The target was a GNAT family N-acetyltransferase from Paenibacillus: MKIAFEIKVPEAEAFFGLMNEAADANARYEALLSAGPNVIAAYDGEKLVGVGAGGDVTVHPAYLRRDIEHNMKKLVRW

The starting antibody Fv, with its heavy chain (HC) and light chain (LC) each numbered sequentially, was: VH: EVQLQQSGAELVKPGASVKLSCTASGFNITNDQIHWVKQRPEQGLEWIGRIVLKTGTTRYDPKFQGKATITADTSSNSAYLQVSSLTSEDTAVYYCARLDINLLAMDYWGQGTSVTVSS VL: DIQMTQTTSSLSASLGDRVTISCRASQDVDYDVNWYQQKPDGTVKLLIYYTSKLFSGVPSRFSGSGSGTDYSLTISNLEQEDVATYFCQQDSEPPLTFGGGTKLEIK

Structure prediction before any mutation:
């Protein structure tokens, strides 16, 4: 299983799928759109499993591995 | 295969500027970064900053803000480092290096460009 | 800024030896340490990343270890081609910083 990191704002459907109906999901997506080139997305194939910007990182519950969150935090800080 | 070819040695006068080039091949332009590193004679390595080729966004060590400018030209698969207001402290070898965003390390380095600032 | 310190600036060893080069960070870098080799001609290569991961094509006689603030590079069965200066580097937080280097010579 290989996780790919990309510098992109993920597609809305993928993001809202990752958020699993969290109450603040819309506000967080608007923040990602504002962050633009500073957004890191993590994918398992086509599945969005992580997203981060500005020090905030969200990882899919089934993918809560230290290396995914750790690497995303580094990339958003750079 | 990733390869980085840097421009040739420069002999320049104090107060001038110099623009160094780094041309890449074998590069995933979507996610790759080019980093610039300075090495003064008999000294260690200093990170200057980096550019993301896809977006043109840059980050710098605050010590190099205003001194160094990193740019890229995706059509020529190249990145550039401009060093301005040259002094003897800018005499150094300047390296470019590729950072693989999925490895998170500078895995391929150019050969270095020697810049000598001499009055 | 995180300071990386390589206390040993120069090291002499014999062919076949095992040598260990130390690197200390001014704060916990949580395994975010890479090691580079610079040959006398100036050529720079990645050896080890994320403390202990061997970069593709690097001989297995190179290994890395450490945690927290203390990290090391080990070269076993020293060969003539290992004559170089070795740098540690942290990438935990910007600016990215390097140790001062350890020059390895064969006596």
């Amino acid at each position: 299983m290989k996780i790919a990191f990309e510098i992109k704002v993920p597609e809305a459907e993928a993001f809202f799928g990752l958020m699993n109906e969290a109450a603040d999901a819309n506000a967080r997506y608007e923040a990602l759109l504002s962050a633009g080139p500073n957004v890191i997305a993590a994918y398992d194939g086509e599945k969005l499993v992580g997203v981060g910007a500005g020090g905030d990182v969200t990882v899919h519950p089934a993918y809560l591995r230290r290396d995914i969150e750790h690497n995303m935090k580094k990339l958003v800080r750079w | 295969e990733v390869q980085l070819q840097q421009s040739g040695a420069e002999l320049v006068k104090p107060g001038a500027s110099v623009k160094l080039s780094c041309t890449a091949s074998g590069f995933n332009i979507t996610n790759d970064q080019i980093h610039w590193v300075k090495q003064r004679p008999e000294q260690g390595l200093e990170w200057i900053g980096r550019i993301v080729l896809k977006t043109g966004t840059t980050r710098y060590d605050p010590k190099f803000q205003g001194k160094a400018t990193i740019t890229a030209d995706t059509s020529s698969n190249s990145a550039y480092l401009q060093v301005s207001s040259l002094t003897s402290e800018d005499t150094a070898v300047y390296y470019c290096a590729r950072l693989d965003i999925n490895l998170l390390a500078m895995d391929y380095w150019g050969q270095g460009t020697s810049v000598t600032v001499s009055s | 800024d995180i300071q990386m310190t390589q206390t040993t600036s120069s090291l002499s060893a014999s062919l076949g030896d095992r040598v260990t080069i130390s690197c200390r960070a001014s704060q916990d870098v949580d395994y975010d340490v890479n090691w580079y080799q610079q040959k006398p001609d100036g050529t720079v290569k990645l050896l080890i990343y994320y403390t202990s991961k061997l970069f593709s094509g690097v001989p297995s006689r190179f290994s890395g270890s450490g945690s927290g603030t203390d990290y090391s590079l080990t070269i076993s069965n020293l060969e003539q081609e290992d004559v170089a200066t070795y740098f540690c580097q942290q990438d935990s937080e910007p600016p990215l910083t390097f140790g001062g280097g350890t020059k390895l010579e064969i006596k």

All structures and outcomes were obtained by computation, not by experiment.

As a variant of the starting design, HC R50D/K54T with LC D32Y was predicted to be a weaker binder. HC Arg50 and HC Lys54 had hydrogen-bonded to the target backbone at Trp78 and Ile7, respectively. LC Asp32 had formed a hydrogen bond to target His70 and a salt bridge to target Lys74. The mutant could not be placed reliably on the target, perhaps because it gave up two long donors and an acid at once.

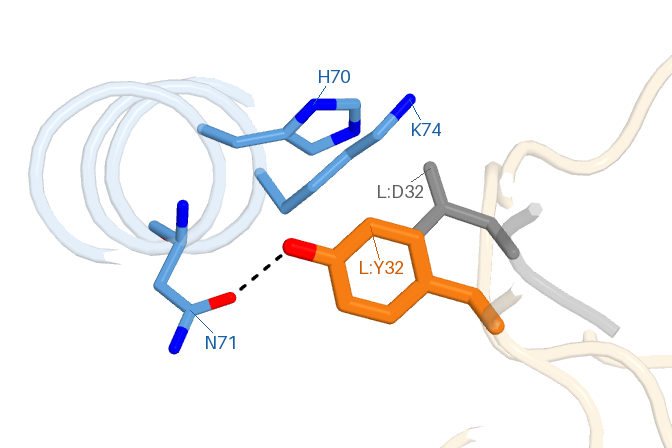
LC D32Y beside target His70, Asn71 and Lys74, with the old side chain in gray, the new in orange and the target in blue. Here and below, any dashes link polar atoms that lie close in one sampled model; a bond that most other predictions lack is treated as absent in the text.

Predicted binding under HC L104K with LC D91F/L96N was impaired. HC Leu104 had rested on Asn71, Lys74 and Leu75 of the target helix, LC Asp91 had paired with Lys74, and LC Leu96 had lain against target Trp78. No dependable model of the complex emerged. Removing an acid and adding a lysine near Lys74 was probably unfavorable, as was making two hydrophobic contacts polar.

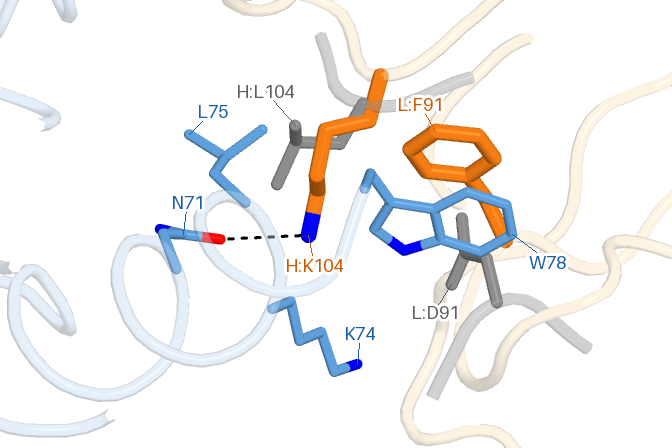
HC L104K and LC D91F with target Asn71, Lys74, Leu75 and Trp78.

The mutant combining HC I101M/N102W with LC E93S was expected to bind less avidly than the starting design. HC Ile101 had fitted against target Phe5, Ile7 and Leu75, and HC Asn102 had hydrogen-bonded to the Phe5 backbone, while LC Glu93 only grazed target Arg77. The mutant's binding mode was uncertain, but a bulky indole may have been hard to accommodate along the target strand.

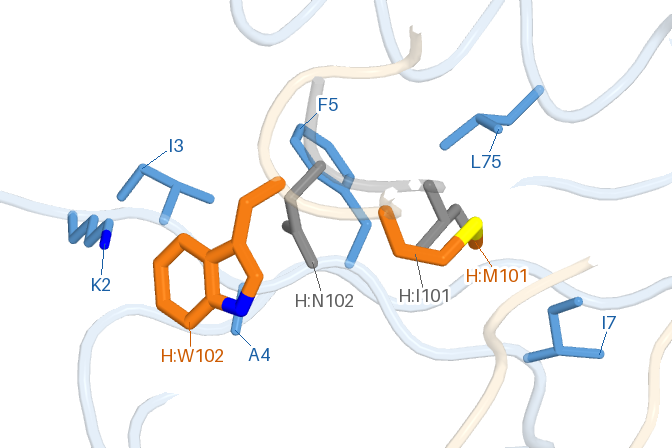
HC I101M/N102W with target Lys2, Ile3, Ala4, Phe5, Ile7 and Leu75.

When HC Q33F/T55S and LC L96F were introduced, the modelled complex was tighter. HC Gln33 had scarcely reached target Trp78, whereas phenylalanine packed against both Trp78 and Ile7. LC Phe96 kept the leucine's contact with Trp78. HC Ser55 made less contact with target Pro37 than threonine had, and LC Tyr50 eased away from target His70. Fuller hydrophobic cover of Trp78 plausibly outweighed these losses, though no edit was tested alone. All three were carried forward.

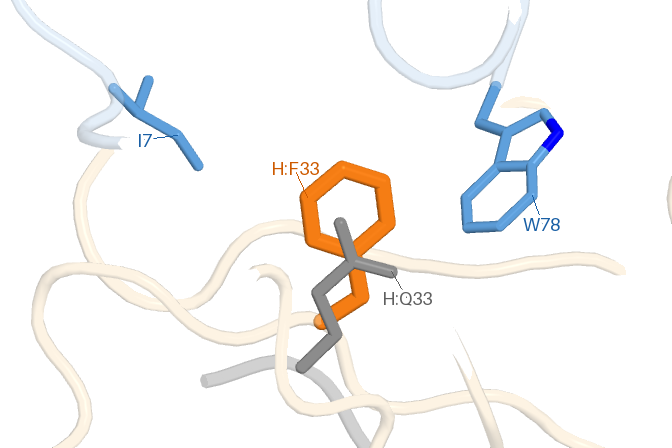
HC Q33F with target Ile7 and Trp78.

As a variant of the best design so far, HC R50Q with LC D91R was predicted to be a much weaker binder. Both original residues had hydrogen-bonded to target Trp78, and LC Asp91 also supplied a salt bridge to target Lys74. No trustworthy structure was obtained. Arginine would have set like charges together at Lys74, and the shorter glutamine may not have reached the Trp78 backbone.

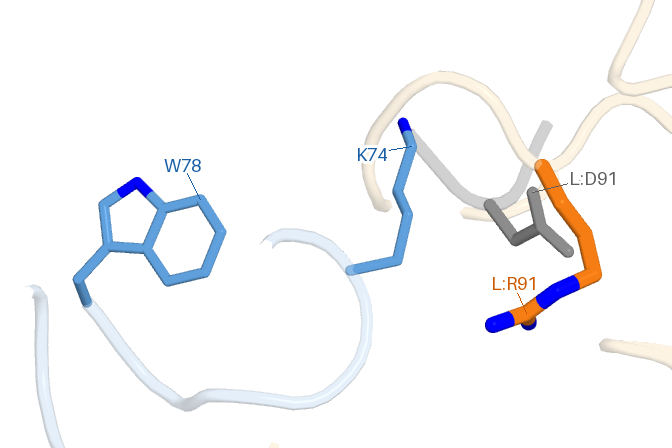
LC D91R with target Lys74 and Trp78.

Computed binding under HC N102W/L104F with LC P94G was impaired. HC Leu104 had been nestled among target Phe5, Asn71, Lys74, Leu75 and Trp78, next to the hydrogen bond from HC Asn102 to the Phe5 backbone. LC Pro94 had lain against target Arg77. The mutant found no well-defined position. Two larger rings may have crowded the HC loop, while glycine may have loosened the LC loop.

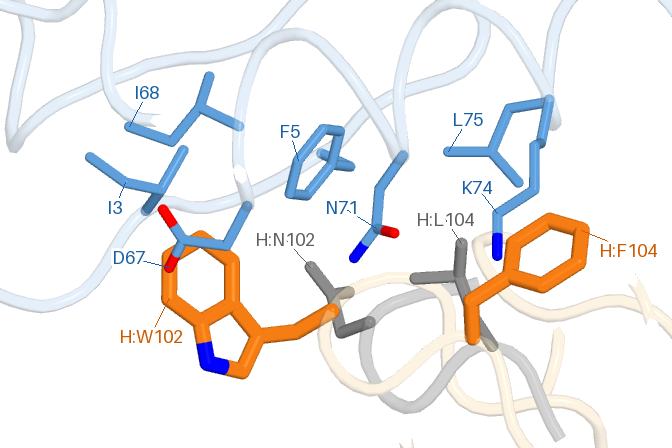
HC L104F and HC N102W with target Ile3, Phe5, Asp67, Ile68, Asn71, Lys74 and Leu75.

The LC Y50N mutant was predicted to bind more avidly than the best design so far. The tyrosine had only brushed target Asp67 and His70, and the asparagine only brushed target Arg66. The gain appeared nearby, where LC Asp30 acquired a salt bridge and a backbone hydrogen bond with Arg66. Removing the ring may have let the arginine approach this acidic loop. The edit was kept.

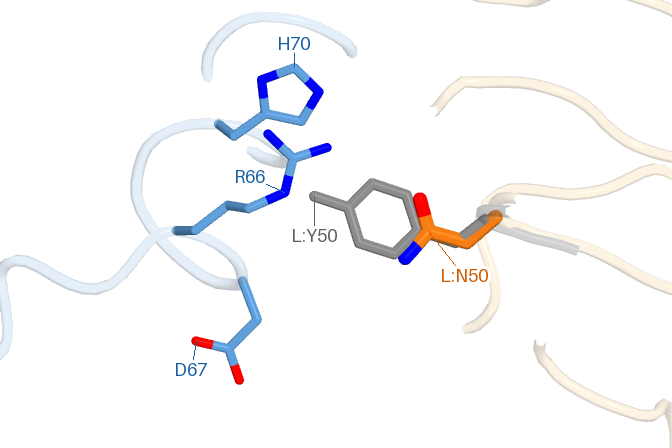
LC Y50N with target Arg66, Asp67 and His70.

When HC N31P and LC D91I/P94S were introduced, the modelled complex was far weaker. HC Asn31 had contacted target Glu6 and hydrogen-bonded to the Ile7 backbone, whereas LC Pro94 lay only lightly against target Arg77 and Trp78. The new arrangement could not be resolved. Proline cannot donate a hydrogen bond, and isoleucine cannot replace the charge pair between LC Asp91 and target Lys74, so either loss could have contributed.

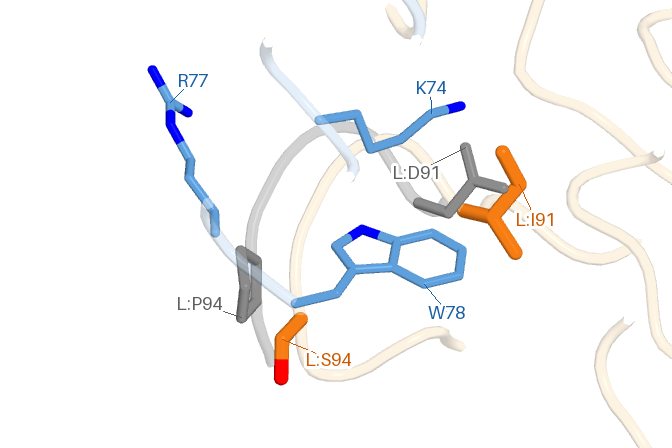
LC D91I/P94S with target Lys74, Arg77 and Trp78.

The mutant pairing HC T57S with LC S92L was predicted to be about as effective a binder as the best design so far. HC Ser57 formed a hydrogen bond to target Asn38, which threonine had merely skirted. LC Leu92 retained the serine's hydrogen bond to target Arg77, since that bond came from the binder's main chain. The added polar contact brought no evident net benefit, and neither edit was adopted here.

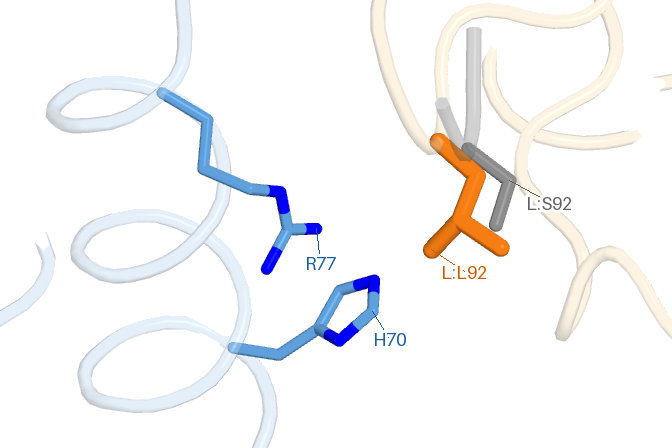
LC S92L with target His70 and Arg77.

Predicted binding under HC N102S/L104R with LC D30N was severely impaired. HC Ser102 still hydrogen-bonded to the backbone of target Phe5. HC Arg104 gained a hydrogen bond to target Asn71 and still touched Leu75, but lost the leucine's packing on Phe5, Lys74 and Trp78. LC Asn30 lost both of the aspartate's links to target Arg66. A new hydrogen bond was apparently poor compensation for hydrophobic packing and a salt bridge.

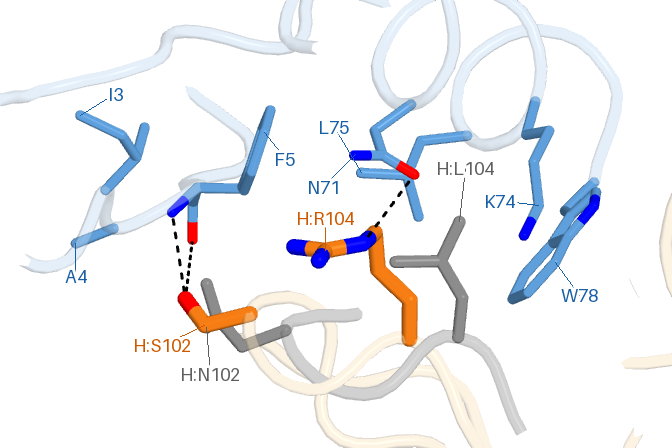
HC L104R and HC N102S with target Ile3, Ala4, Phe5, Asn71, Lys74, Leu75 and Trp78.

The mutant carrying HC F33Q and LC S92Y/F96L was expected to bind less avidly than the best design so far. The restored HC Gln33 and LC Leu96 made only marginal contact with target Trp78, and HC Leu104 drew away from target Phe5 and Lys74. LC Tyr92 kept the main-chain bond to target Arg77 and added packing on His70. The result supported a role for the two phenylalanines without separating them from each other or from the tyrosine.

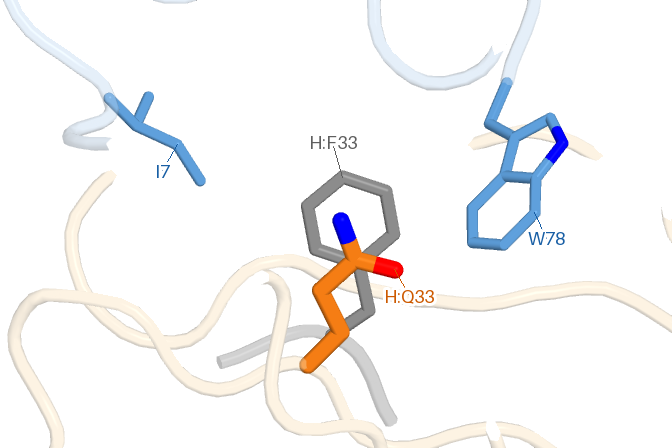
HC F33Q with target Ile7 and Trp78.

When HC S55W/L104Y and LC D91V were introduced, the computed complex was much weaker. HC Ser55 had sat against target Pro37, HC Leu104 between the target's strand and helix, and LC Asp91 against target Lys74 and Trp78. Modelling gave no credible placement. The large rings may not have fitted where smaller side chains had, and valine offered Lys74 no countercharge.

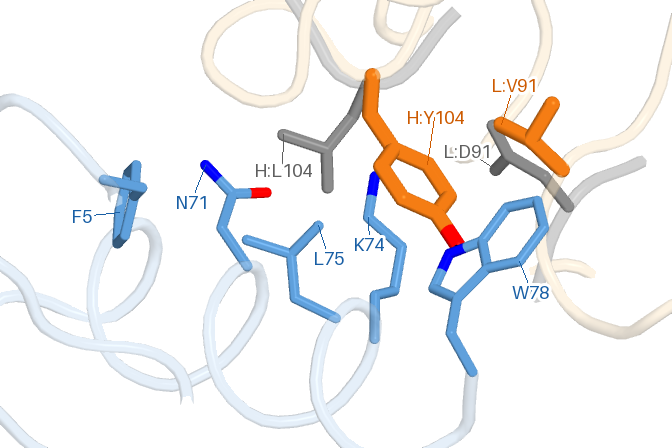
HC L104Y and LC D91V with target Phe5, Asn71, Lys74, Leu75 and Trp78.

As a variant of the best design so far, LC S92L/E93R/P94L was predicted to be a stronger binder. LC Leu94 packed against target Trp78, which the proline had only grazed. LC Arg93, like the glutamate, stayed at the fringe of target Arg77. LC Leu92 lightly touched target His70, Lys74 and Trp78, and its main-chain bond to Arg77 was absent from this model. Added cover for Trp78 was a plausible explanation, although no edit was isolated. All three were retained.

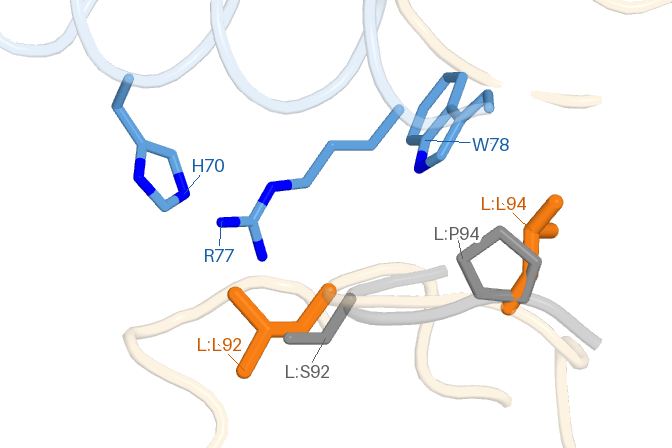
LC S92L/P94L with target His70, Arg77 and Trp78.

Predicted binding under LC L92V was essentially preserved. Valine kept the leucine's glancing contacts with target Lys74 and Trp78 but not with His70, from which LC Asp30 also withdrew. These peripheral contacts seemed to contribute little, and leucine stayed in the design.

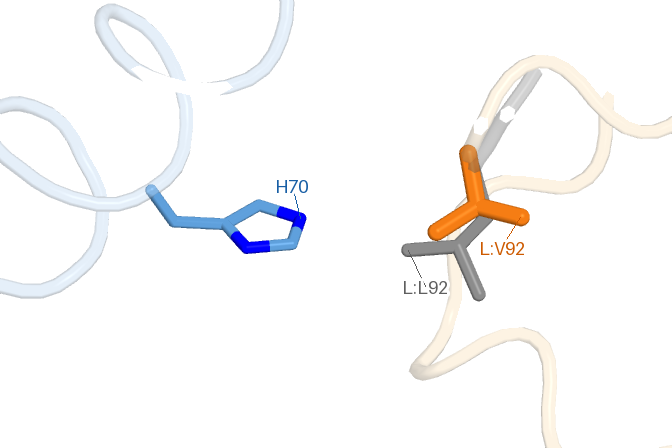
LC L92V with target His70.

The HC V52I/L53P mutant was predicted to bind more avidly than the best design so far. HC Ile52 extended the valine's slight contact with target Ile7 to Pro37 and Asn38, while neither residue at HC 53 touched the target consistently. Elsewhere, HC Phe33 reached target Leu75, HC Lys54 packed on Pro37 and HC Ser55 hydrogen-bonded to Asn38, although HC Arg59 lost its packing on Trp78 and LC Asp30 its packing on His70. The edits may have worked indirectly by reshaping or stiffening their loop. Both were carried forward.

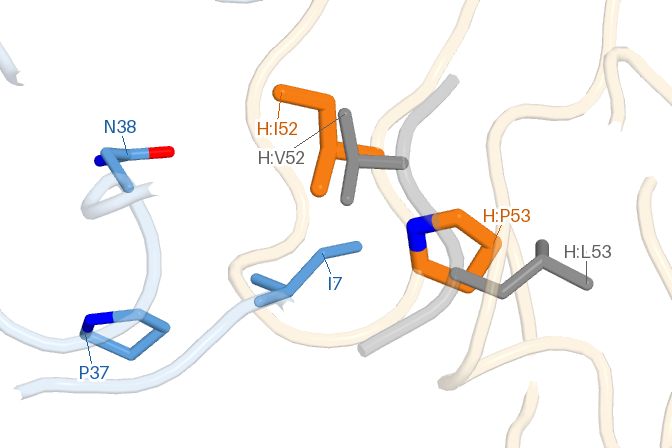
HC V52I/L53P with target Ile7, Pro37 and Asn38.

When HC F33S and LC F96R were introduced, the modelled complex was far weaker. Both phenylalanines had packed on target Trp78, and HC Phe33 had also covered Ile7 and Leu75. The mutant's position on the target was indeterminate. Serine would have left this hydrophobic patch poorly filled, and arginine would have brought a charge into it.

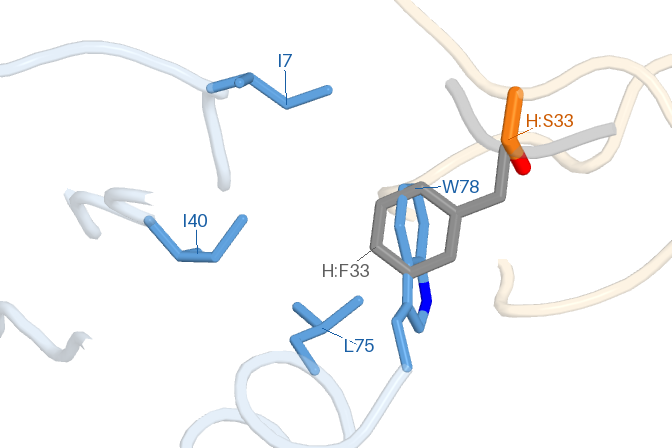
HC F33S with target Ile7, Ile40, Leu75 and Trp78.

As a variant of the best design so far, LC Y31V/D91E was predicted to be a weaker binder. LC Glu91 preserved the aspartate's salt bridge to target Lys74 and its contacts with Trp78. LC Val31, however, lost the tyrosine's packing on target Arg66, and a salt bridge from LC Asp32 to Arg66 also disappeared. The contacts pointed to a looser hold on Arg66, though a cost from the longer acid could not be excluded.

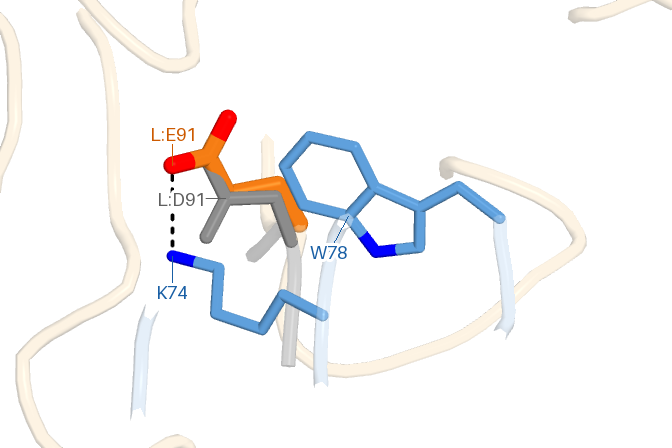
LC D91E with target Lys74 and Trp78.

Computed binding under HC K54W with LC D91L/L92K was greatly impaired. HC Trp54 still lay on target Pro37 but lost the lysine's packing and hydrogen bond at Ile7. LC Leu91 still touched target Trp78, but without the hydrogen bond to it or the salt bridge to Lys74. LC Lys92 lacked the main-chain bond to target Arg77 seen with leucine in the best design so far. In addition, LC Asp30 released target Arg66 and HC Leu104 left Phe5. Nonpolar contact apparently could not replace these polar anchors.

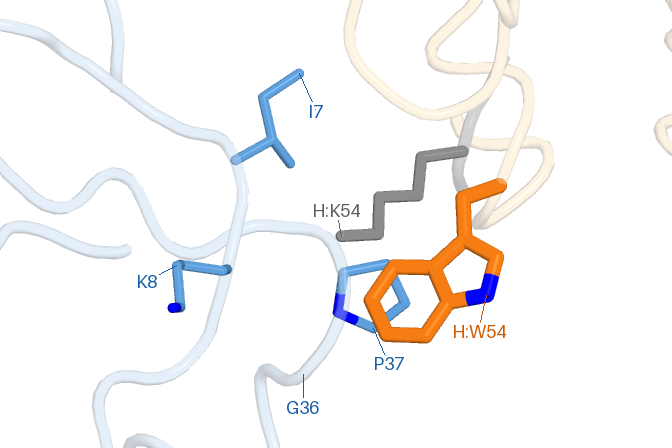
HC K54W with target Ile7, Lys8, Gly36 and Pro37.

The best design overall carried HC Q33F/V52I/L53P/T55S and LC Y50N/S92L/E93R/P94L/L96F. It was modelled with confidence and predicted to bind far better than the starting design.

Its sequence was: VH: EVQLQQSGAELVKPGASVKLSCTASGFNITNDFIHWVKQRPEQGLEWIGRIIPKSGTTRYDPKFQGKATITADTSSNSAYLQVSSLTSEDTAVYYCARLDINLLAMDYWGQGTSVTVSS VL: DIQMTQTTSSLSASLGDRVTISCRASQDVDYDVNWYQQKPDGTVKLLIYNTSKLFSGVPSRFSGSGSGTDYSLTISNLEQEDVATYFCQQDLRLPFTFGGGTKLEIK

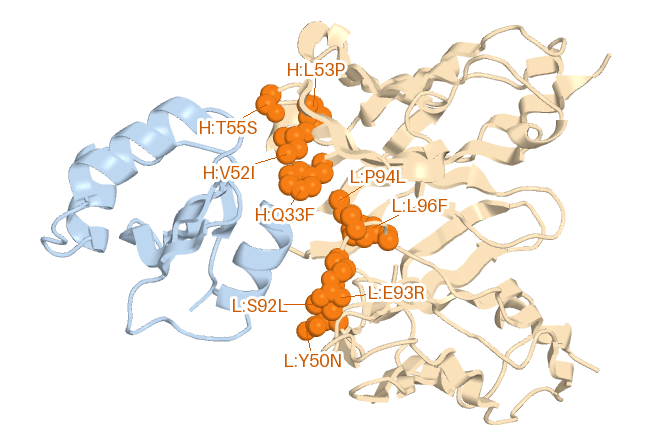
The final complex, with the target in pale blue, the binder in pale orange and side chains that differ from the start as orange spheres.

The predictions favored, above all, hydrophobic cover for target Trp78 and the neighboring Phe5, Ile7 and Leu75. This came from phenylalanines at HC 33 and LC 96, and from the aliphatic HC Leu99, HC Ile101, HC Leu104 and LC Leu94. Around that core they favored acids facing the target's basic residues: LC Asp91 at Lys74, LC Asp30 at Arg66 and LC Asp32 at both, with LC Tyr31 packed on Arg66 and asparagine rather than tyrosine at LC 50. The target backbone was held by hydrogen bonds from HC Arg50, Lys54, Arg59 and Asn102, while the small hydroxyl side chains of HC Ser55 and Thr57 met target Asn38. LC 92 accepted serine, leucine or valine.

The predictions disfavored mutants that removed the acid at LC 91, placed charged or aromatic residues at HC 104, put tryptophan at HC 54, 55 or 102, or stripped the phenylalanines from around target Trp78. Those edits always came with others, so their individual costs remained uncertain. Taken together, the results favored filling out the hydrophobic core while keeping the surrounding salt bridges and backbone hydrogen bonds intact.